Engineer: The target is bS6, a protein of the small ribosomal subunit, from Bacteria candidate phyla, and the binder is a 76-residue minibinder.

Target sequence: MLLERDIKLKTYELMVALKPLLPDDLRKSIHKEFMELMSKDKGEVLDVDVWGKRYLSYKIEGHNEGYYIVYNFKHTPKNINEMKRLLQLKQEILRFMIIEVDNPALVGKGIKKKEIEV

Starting binder: DEREYLETVLDFASEVMRMSGEEFPDFKLKEFTEKKIEKLYKLVKENFEELKKQGFSLTEVLREIGEKIIEELEQQ

Structure prediction before any mutation:
Amino acid sequence: MLLERDIKLKTYELMVALKPLLPDDLRKSIHKEFMELMSKDKGEVLDVDVWGKRYLSYKIEGHNEGYYIVYNFKHTPKNINEMKRLLQLKQEILRFMIIEVDNPALVGKGIKKKEIEV
Amino acid sequence: DEREYLETVLDFASEVMRMSGEEFPDFKLKEFTEKKIEKLYKLVKENFEELKKQGFSLTEVLREIGEKIIEELEQQ
């Protein structure tokens, strides 16, 4: 039996594409829900990068745009599995992807906006 | 499911490449044979894991994966 304080935290990135025409209140509520999911059980949100509305290469569920957000956070693998299940059920999500970051010291140091924008 | 994984990766990779002003073709994964799907899945997963170990952001990983997918599939 594992005690909660014995569970090792790992670092993750979540990229999510939401439906583009959600009311602002709903989109903010969904964001708040994501923040709560990432923070429960001693989780910690490290960074939120809002890309905003972007065009899709092909339609998803009749949409040719998506609202993209990237989160960096710490959590346990058990909570990640539960989070994936919950996200798969949300109608407001077009696509999402979660990866574990193998070298957490480099989180947020890859492609920086300066490199892309400059 | 390998197809679902690939659809998700391609969706995000295409968007990342469009942010850089590049085009990402519609490869019509539904028309691929199971062998072609397995080959693409292994290519994508291996490259994804390699880049992830180097600490690149998800955006950087997806850009590289998108380029490799285009190279692999347009040679065929």

Where do they meet?

Analyst: On a face of target strands bearing M15, W51, Y68, R95 and M97, beside a loop containing S57 and Y58. The binder mainly uses its first helix, with help from the other two. All structures and binding effects here are computed, so they may be mistaken.

Engineer: The starting design is our reference. What does E7->I do in the first helix?

Analyst: Predicted affinity is about unchanged, so the reference stays. Isoleucine trades a faint touch on target R95 for packing against Y58, while binder R18 loses its packing with target S57.

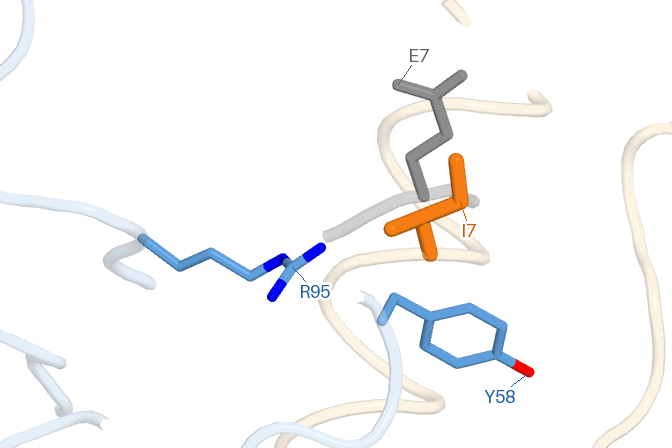
Binder E7->I near target Y58 and R95, with the old side chain gray, the new orange and target residues blue. Throughout, dashed lines are the polar contacts of just the one model drawn; the text goes by what most predictions agree on, which may be fewer bonds.

Engineer: And F12->M, further along that helix?

Analyst: It ranks worse. The phenylalanine nestles among target M15, Y68, R95, F96, M97 and their neighbors. Flexible methionine may fill that patch less well, but the variant has no reliable pose to inspect.

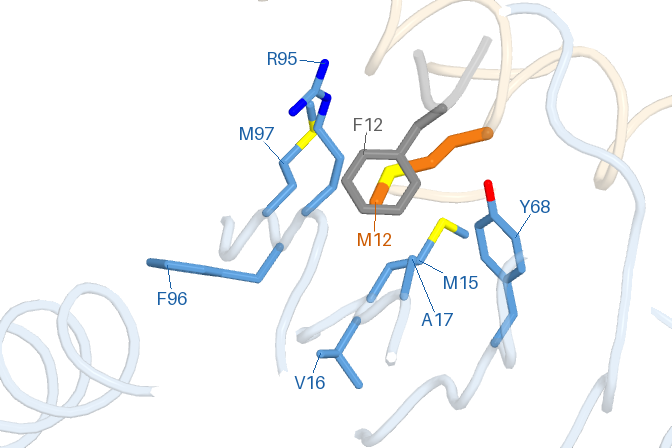
Binder F12->M with target M15, Y68, F96 and M97.

Engineer: What about F12->S/E15->D/L58->I?

Analyst: The combination is predicted to impair binding. It alters that same ring, a glutamate lying against target R54 and Y68, and a third-helix leucine against M15, M97 and I99. The pose is uncertain, and no single substitution can be blamed.

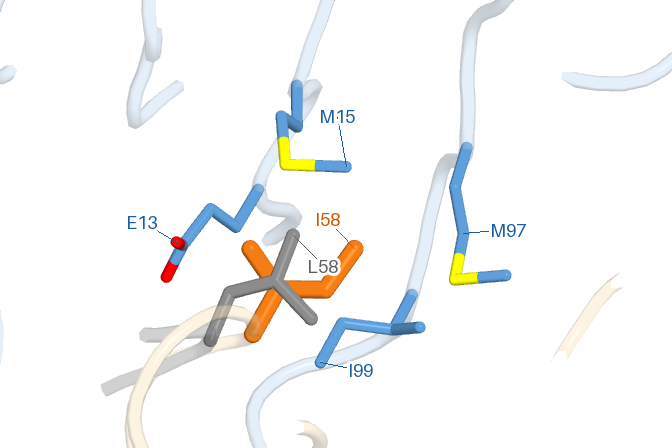
Binder L58->I with target E13, M15, M97 and I99.

Engineer: How does M19->K fare in the first helix?

Analyst: It comes out ahead in the prediction and becomes the reference. Methionine contacts target W51 and R54; lysine keeps only W51, presumably through its hydrocarbon stem. Binder F27 also gains a backbone hydrogen bond to target Y58, which may contribute.

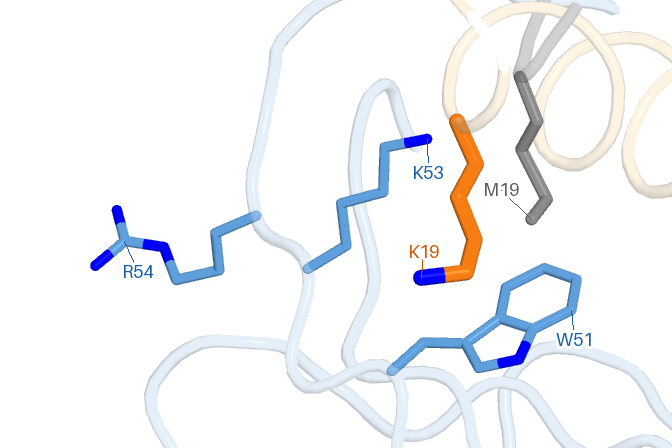
Binder M19->K with target W51, K53 and R54.

Engineer: Next is V16->A/D26->V/L58->M.

Analyst: This variant is inferior by the score. In the reference, those residues rest against target W51, Y58, and E13 and I99, respectively. Any of these contacts might suffer, but the new placement is too uncertain to tell.

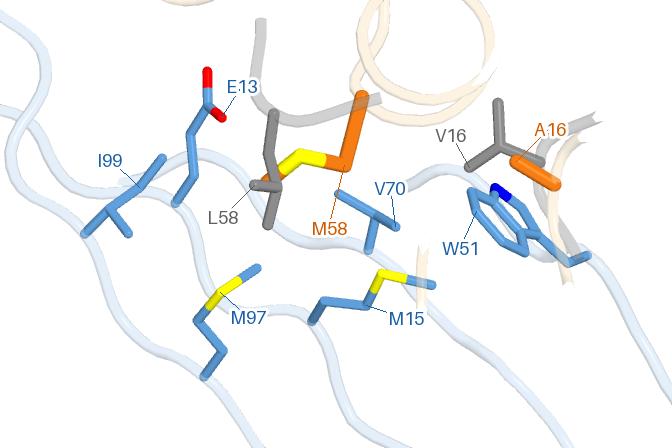
Binder V16->A and L58->M with target E13, M15, W51 and I99.

Engineer: What happens with K19->W?

Analyst: Predicted affinity falls sharply, and no dependable pose emerges. Methionine and lysine both fit beside target W51, so a bulky, rigid ring may be harder to accommodate than a slender chain.

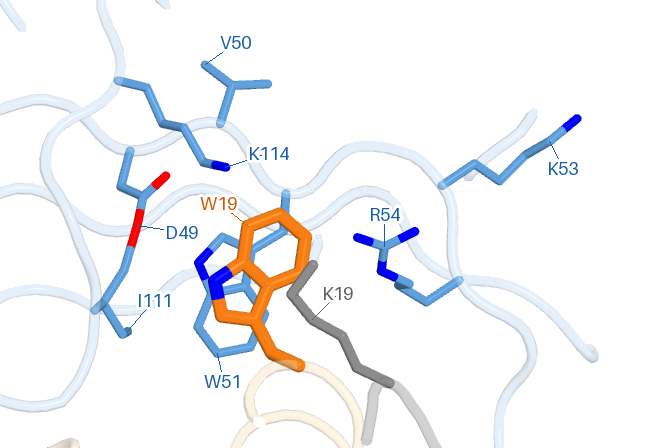
Binder K19->W with target W51, K53 and R54.

Engineer: And E15->A on its own?

Analyst: It ranks far better and is carried forward. Glutamate's hydrogen bond to target S57 goes, but alanine keeps Y68 and adds W51, while binder D11 reaches target L56. A small nonpolar group probably suits these aromatic neighbors better than a charge.

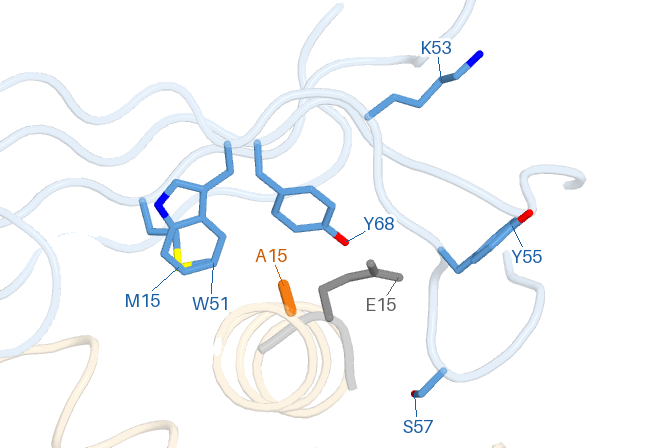
Binder E15->A with target W51, S57 and Y68.

Engineer: How about L6->Y/F27->L/E60->R, spread over the first helix, a loop and the third helix?

Analyst: The variant comes out behind in the prediction. These positions have little target contact before or after. Elsewhere, binder E4 gains a salt bridge to target R95, while binder L10 and D11 lose their packing with the target loop. The cause may be indirect.

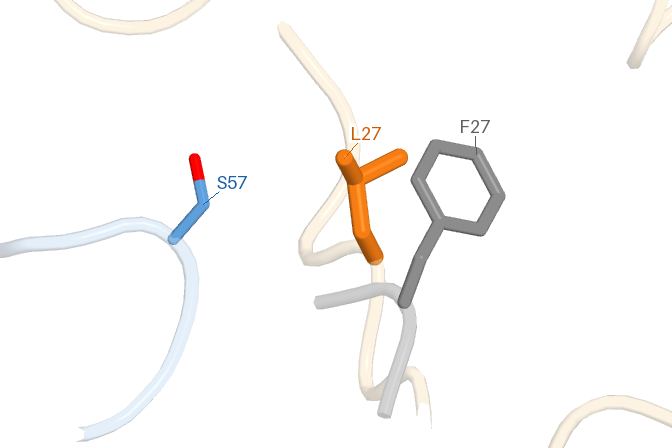
Binder F27->L near target S57.

Engineer: What does S14->M do in the first helix?

Analyst: It is predicted to impair binding greatly. Serine only grazes target S57, whereas methionine lies against L56, S57 and Y58. The added contacts don't explain the loss.

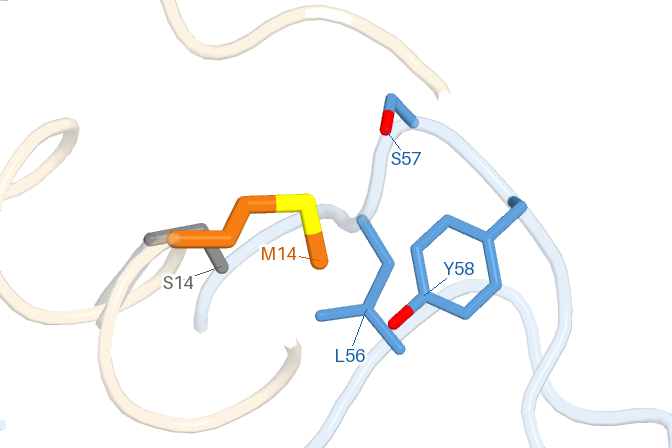
Binder S14->M with target L56, S57 and Y58.

Engineer: And D11->V, one turn earlier?

Analyst: Predicted affinity falls. Valine exchanges target L56 for Y58 and Y68. It also removes a negative charge that pairs with target R95 in the starting design, which could matter.

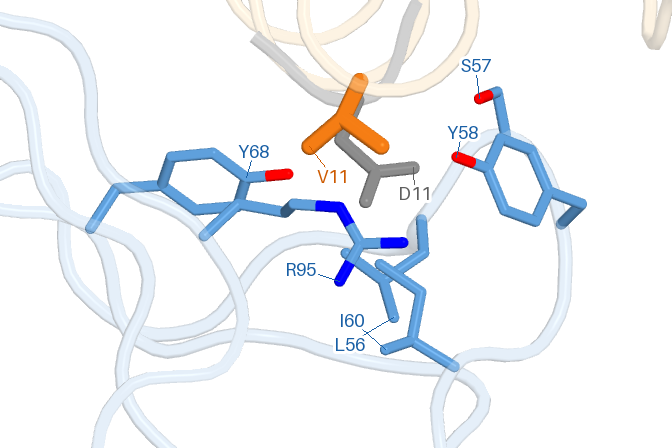
Binder D11->V with target L56, Y58, Y68 and R95.

Engineer: Where does F12->V land?

Analyst: It ranks far worse, with no trustworthy pose. Short, branched valine probably cannot reach across target M15, F96 and M97 as the ring does, and it is less suited to a helix.

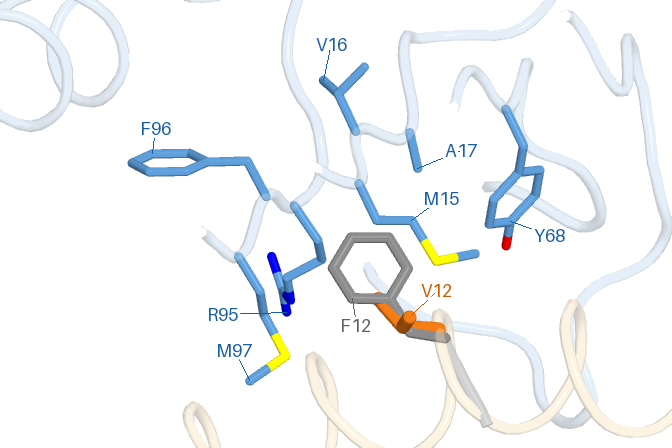
Binder F12->V, laid onto the earlier design's pose, with target M15, F96 and M97.

Engineer: What about E4->D/S14->I/D26->E?

Analyst: By the score it is greatly inferior. The new aspartate brushes target R95, isoleucine skims S57 as serine does, and position 26 loses its faint contact. Binder L10 and D11 come away from target Y58 and L56, possibly outweighing gains elsewhere. The substitutions' separate effects are unknown.

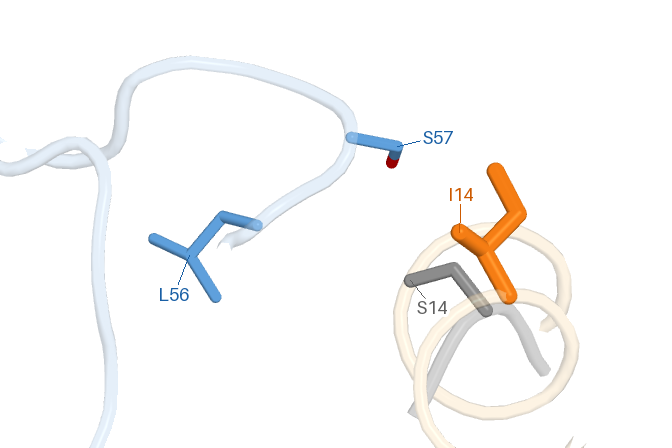
Binder S14->I with target L56 and S57.

Engineer: And L29->Q, in the binder's loop?

Analyst: It falls far behind in the prediction. Leucine sits against target Y58, which glutamine hardly reaches. That ring likely prefers a hydrophobic partner here.

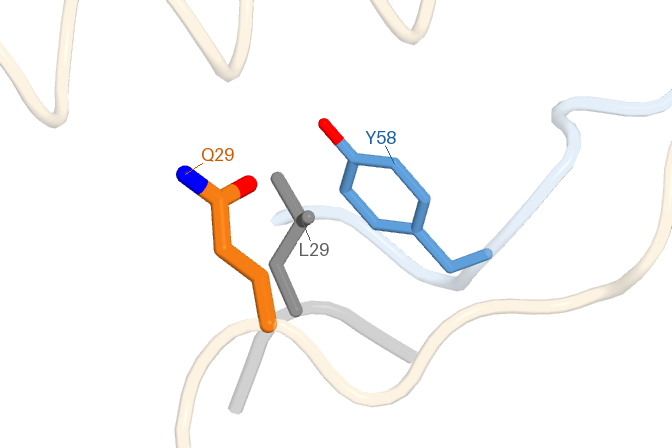
Binder L29->Q beside target Y58.

Engineer: How does F12->L/S14->M/T59->V compare?

Analyst: Predicted affinity rises greatly, making this the reference. Leucine keeps target M15, R95, F96 and M97 but gives up Y68. Methionine spans L56, S57, Y58 and I60. Valine, in the third helix, turns threonine's weak contacts into packing with W51 and V70 and a backbone hydrogen bond to E13. No one substitution earns the credit, and since S14->M alone ranks far worse, its effect seems to depend on its companions.

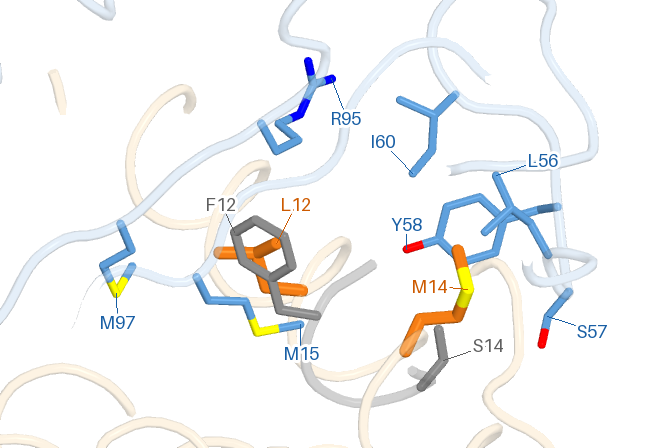
Binder F12->L and S14->M with target M15, L56, Y58, I60 and M97.

Engineer: What does V9->A do in the first helix?

Analyst: It ranks much worse. Both side chains only brush target M97, so the contacts offer no explanation. Valine may support the binder's own fold.

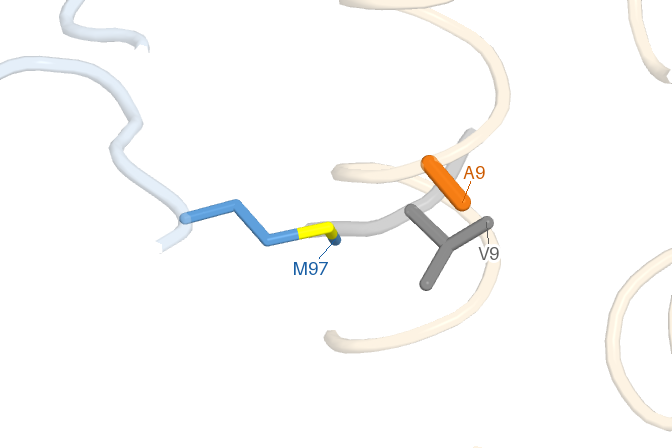
Binder V9->A near target M97.

Engineer: And D26->Y, in the loop?

Analyst: Predicted affinity drops steeply. Aspartate rests against target Y58, while tyrosine finds no lasting partner. Binder E7 also loses its salt bridge to target R95, and D11 its packing with Y58, suggesting the disturbance spreads.

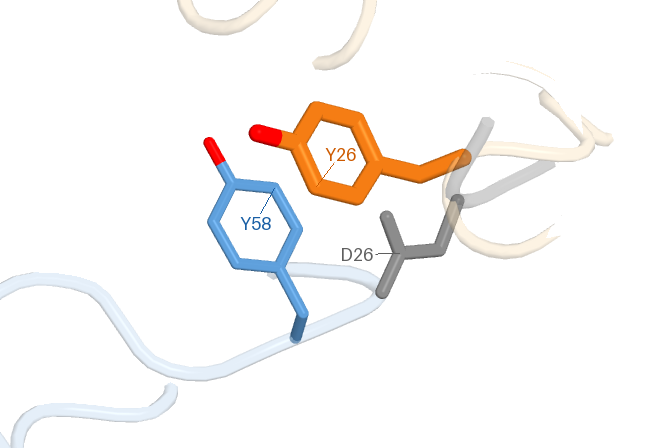
Binder D26->Y near target Y58, with the old binder laid onto the new pose.

Engineer: What about D11->P?

Analyst: It comes out far behind in the prediction. Proline still touches target I60 and R95, but lacks aspartate's hydrogen bond to Y58 and salt bridge to R95. It may also distort the helix.

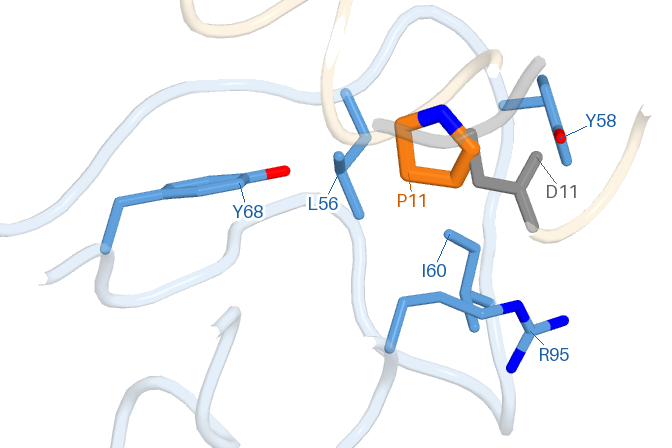
Binder D11->P with target Y58, I60, Y68 and R95.

Engineer: And R18->E, in the same helix?

Analyst: It ranks about level, so the reference stays. Arginine hydrogen-bonds to target S57 and the Y55 backbone; glutamate instead forms a salt bridge with R54. One polar arrangement apparently compensates for the other.

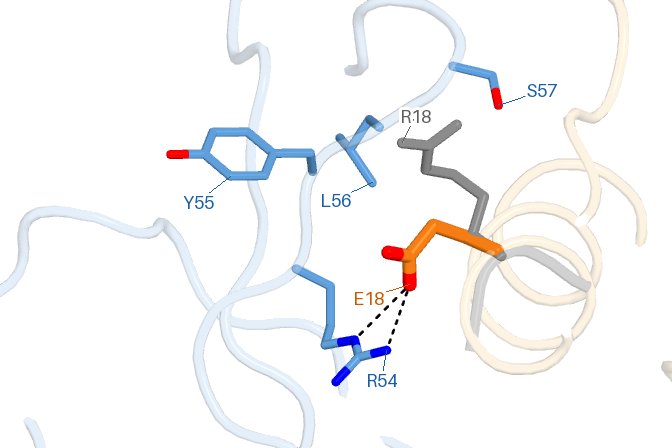
Binder R18->E with target R54, Y55, L56 and S57.

Engineer: Which design is best overall?

Analyst: The one carrying F12->L/S14->M/E15->A/M19->K/T59->V. It ranks far better than the start, with a confidently predicted interface.

Final binder: DEREYLETVLDLAMAVMRKSGEEFPDFKLKEFTEKKIEKLYKLVKENFEELKKQGFSLVEVLREIGEKIIEELEQQ

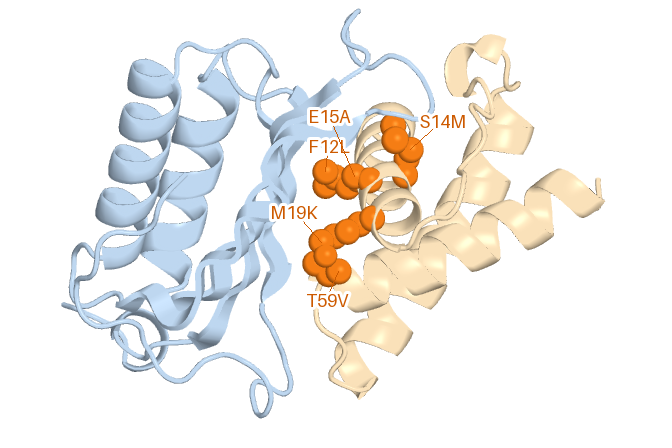
The final complex, with the target pale blue, the binder pale orange and side chains that differ from the start as orange spheres.

Engineer: So what does this target want from a binder?

Analyst: The predictions favor hydrophobic cover across its strands. Binder position 12 needs a substantial nonpolar side chain against target M15, F96 and M97: phenylalanine, or leucine alongside M14 and V59. Binder F48 and L58 cover target M97 and I99, while V16 and V59 meet W51. Position 15 does best small and nonpolar beside target Y68, and position 19 as lysine beside W51.

Around that core, they favor keeping binder E7 and D11 paired with target R95, and binder D26 and L29 near target Y58. Position 18 accepts arginine or glutamate. They argue against methionine or valine at 12, tryptophan at 19, valine or proline at 11, tyrosine at 26, glutamine at 29, alanine at 9, and enlarging position 14 on its own.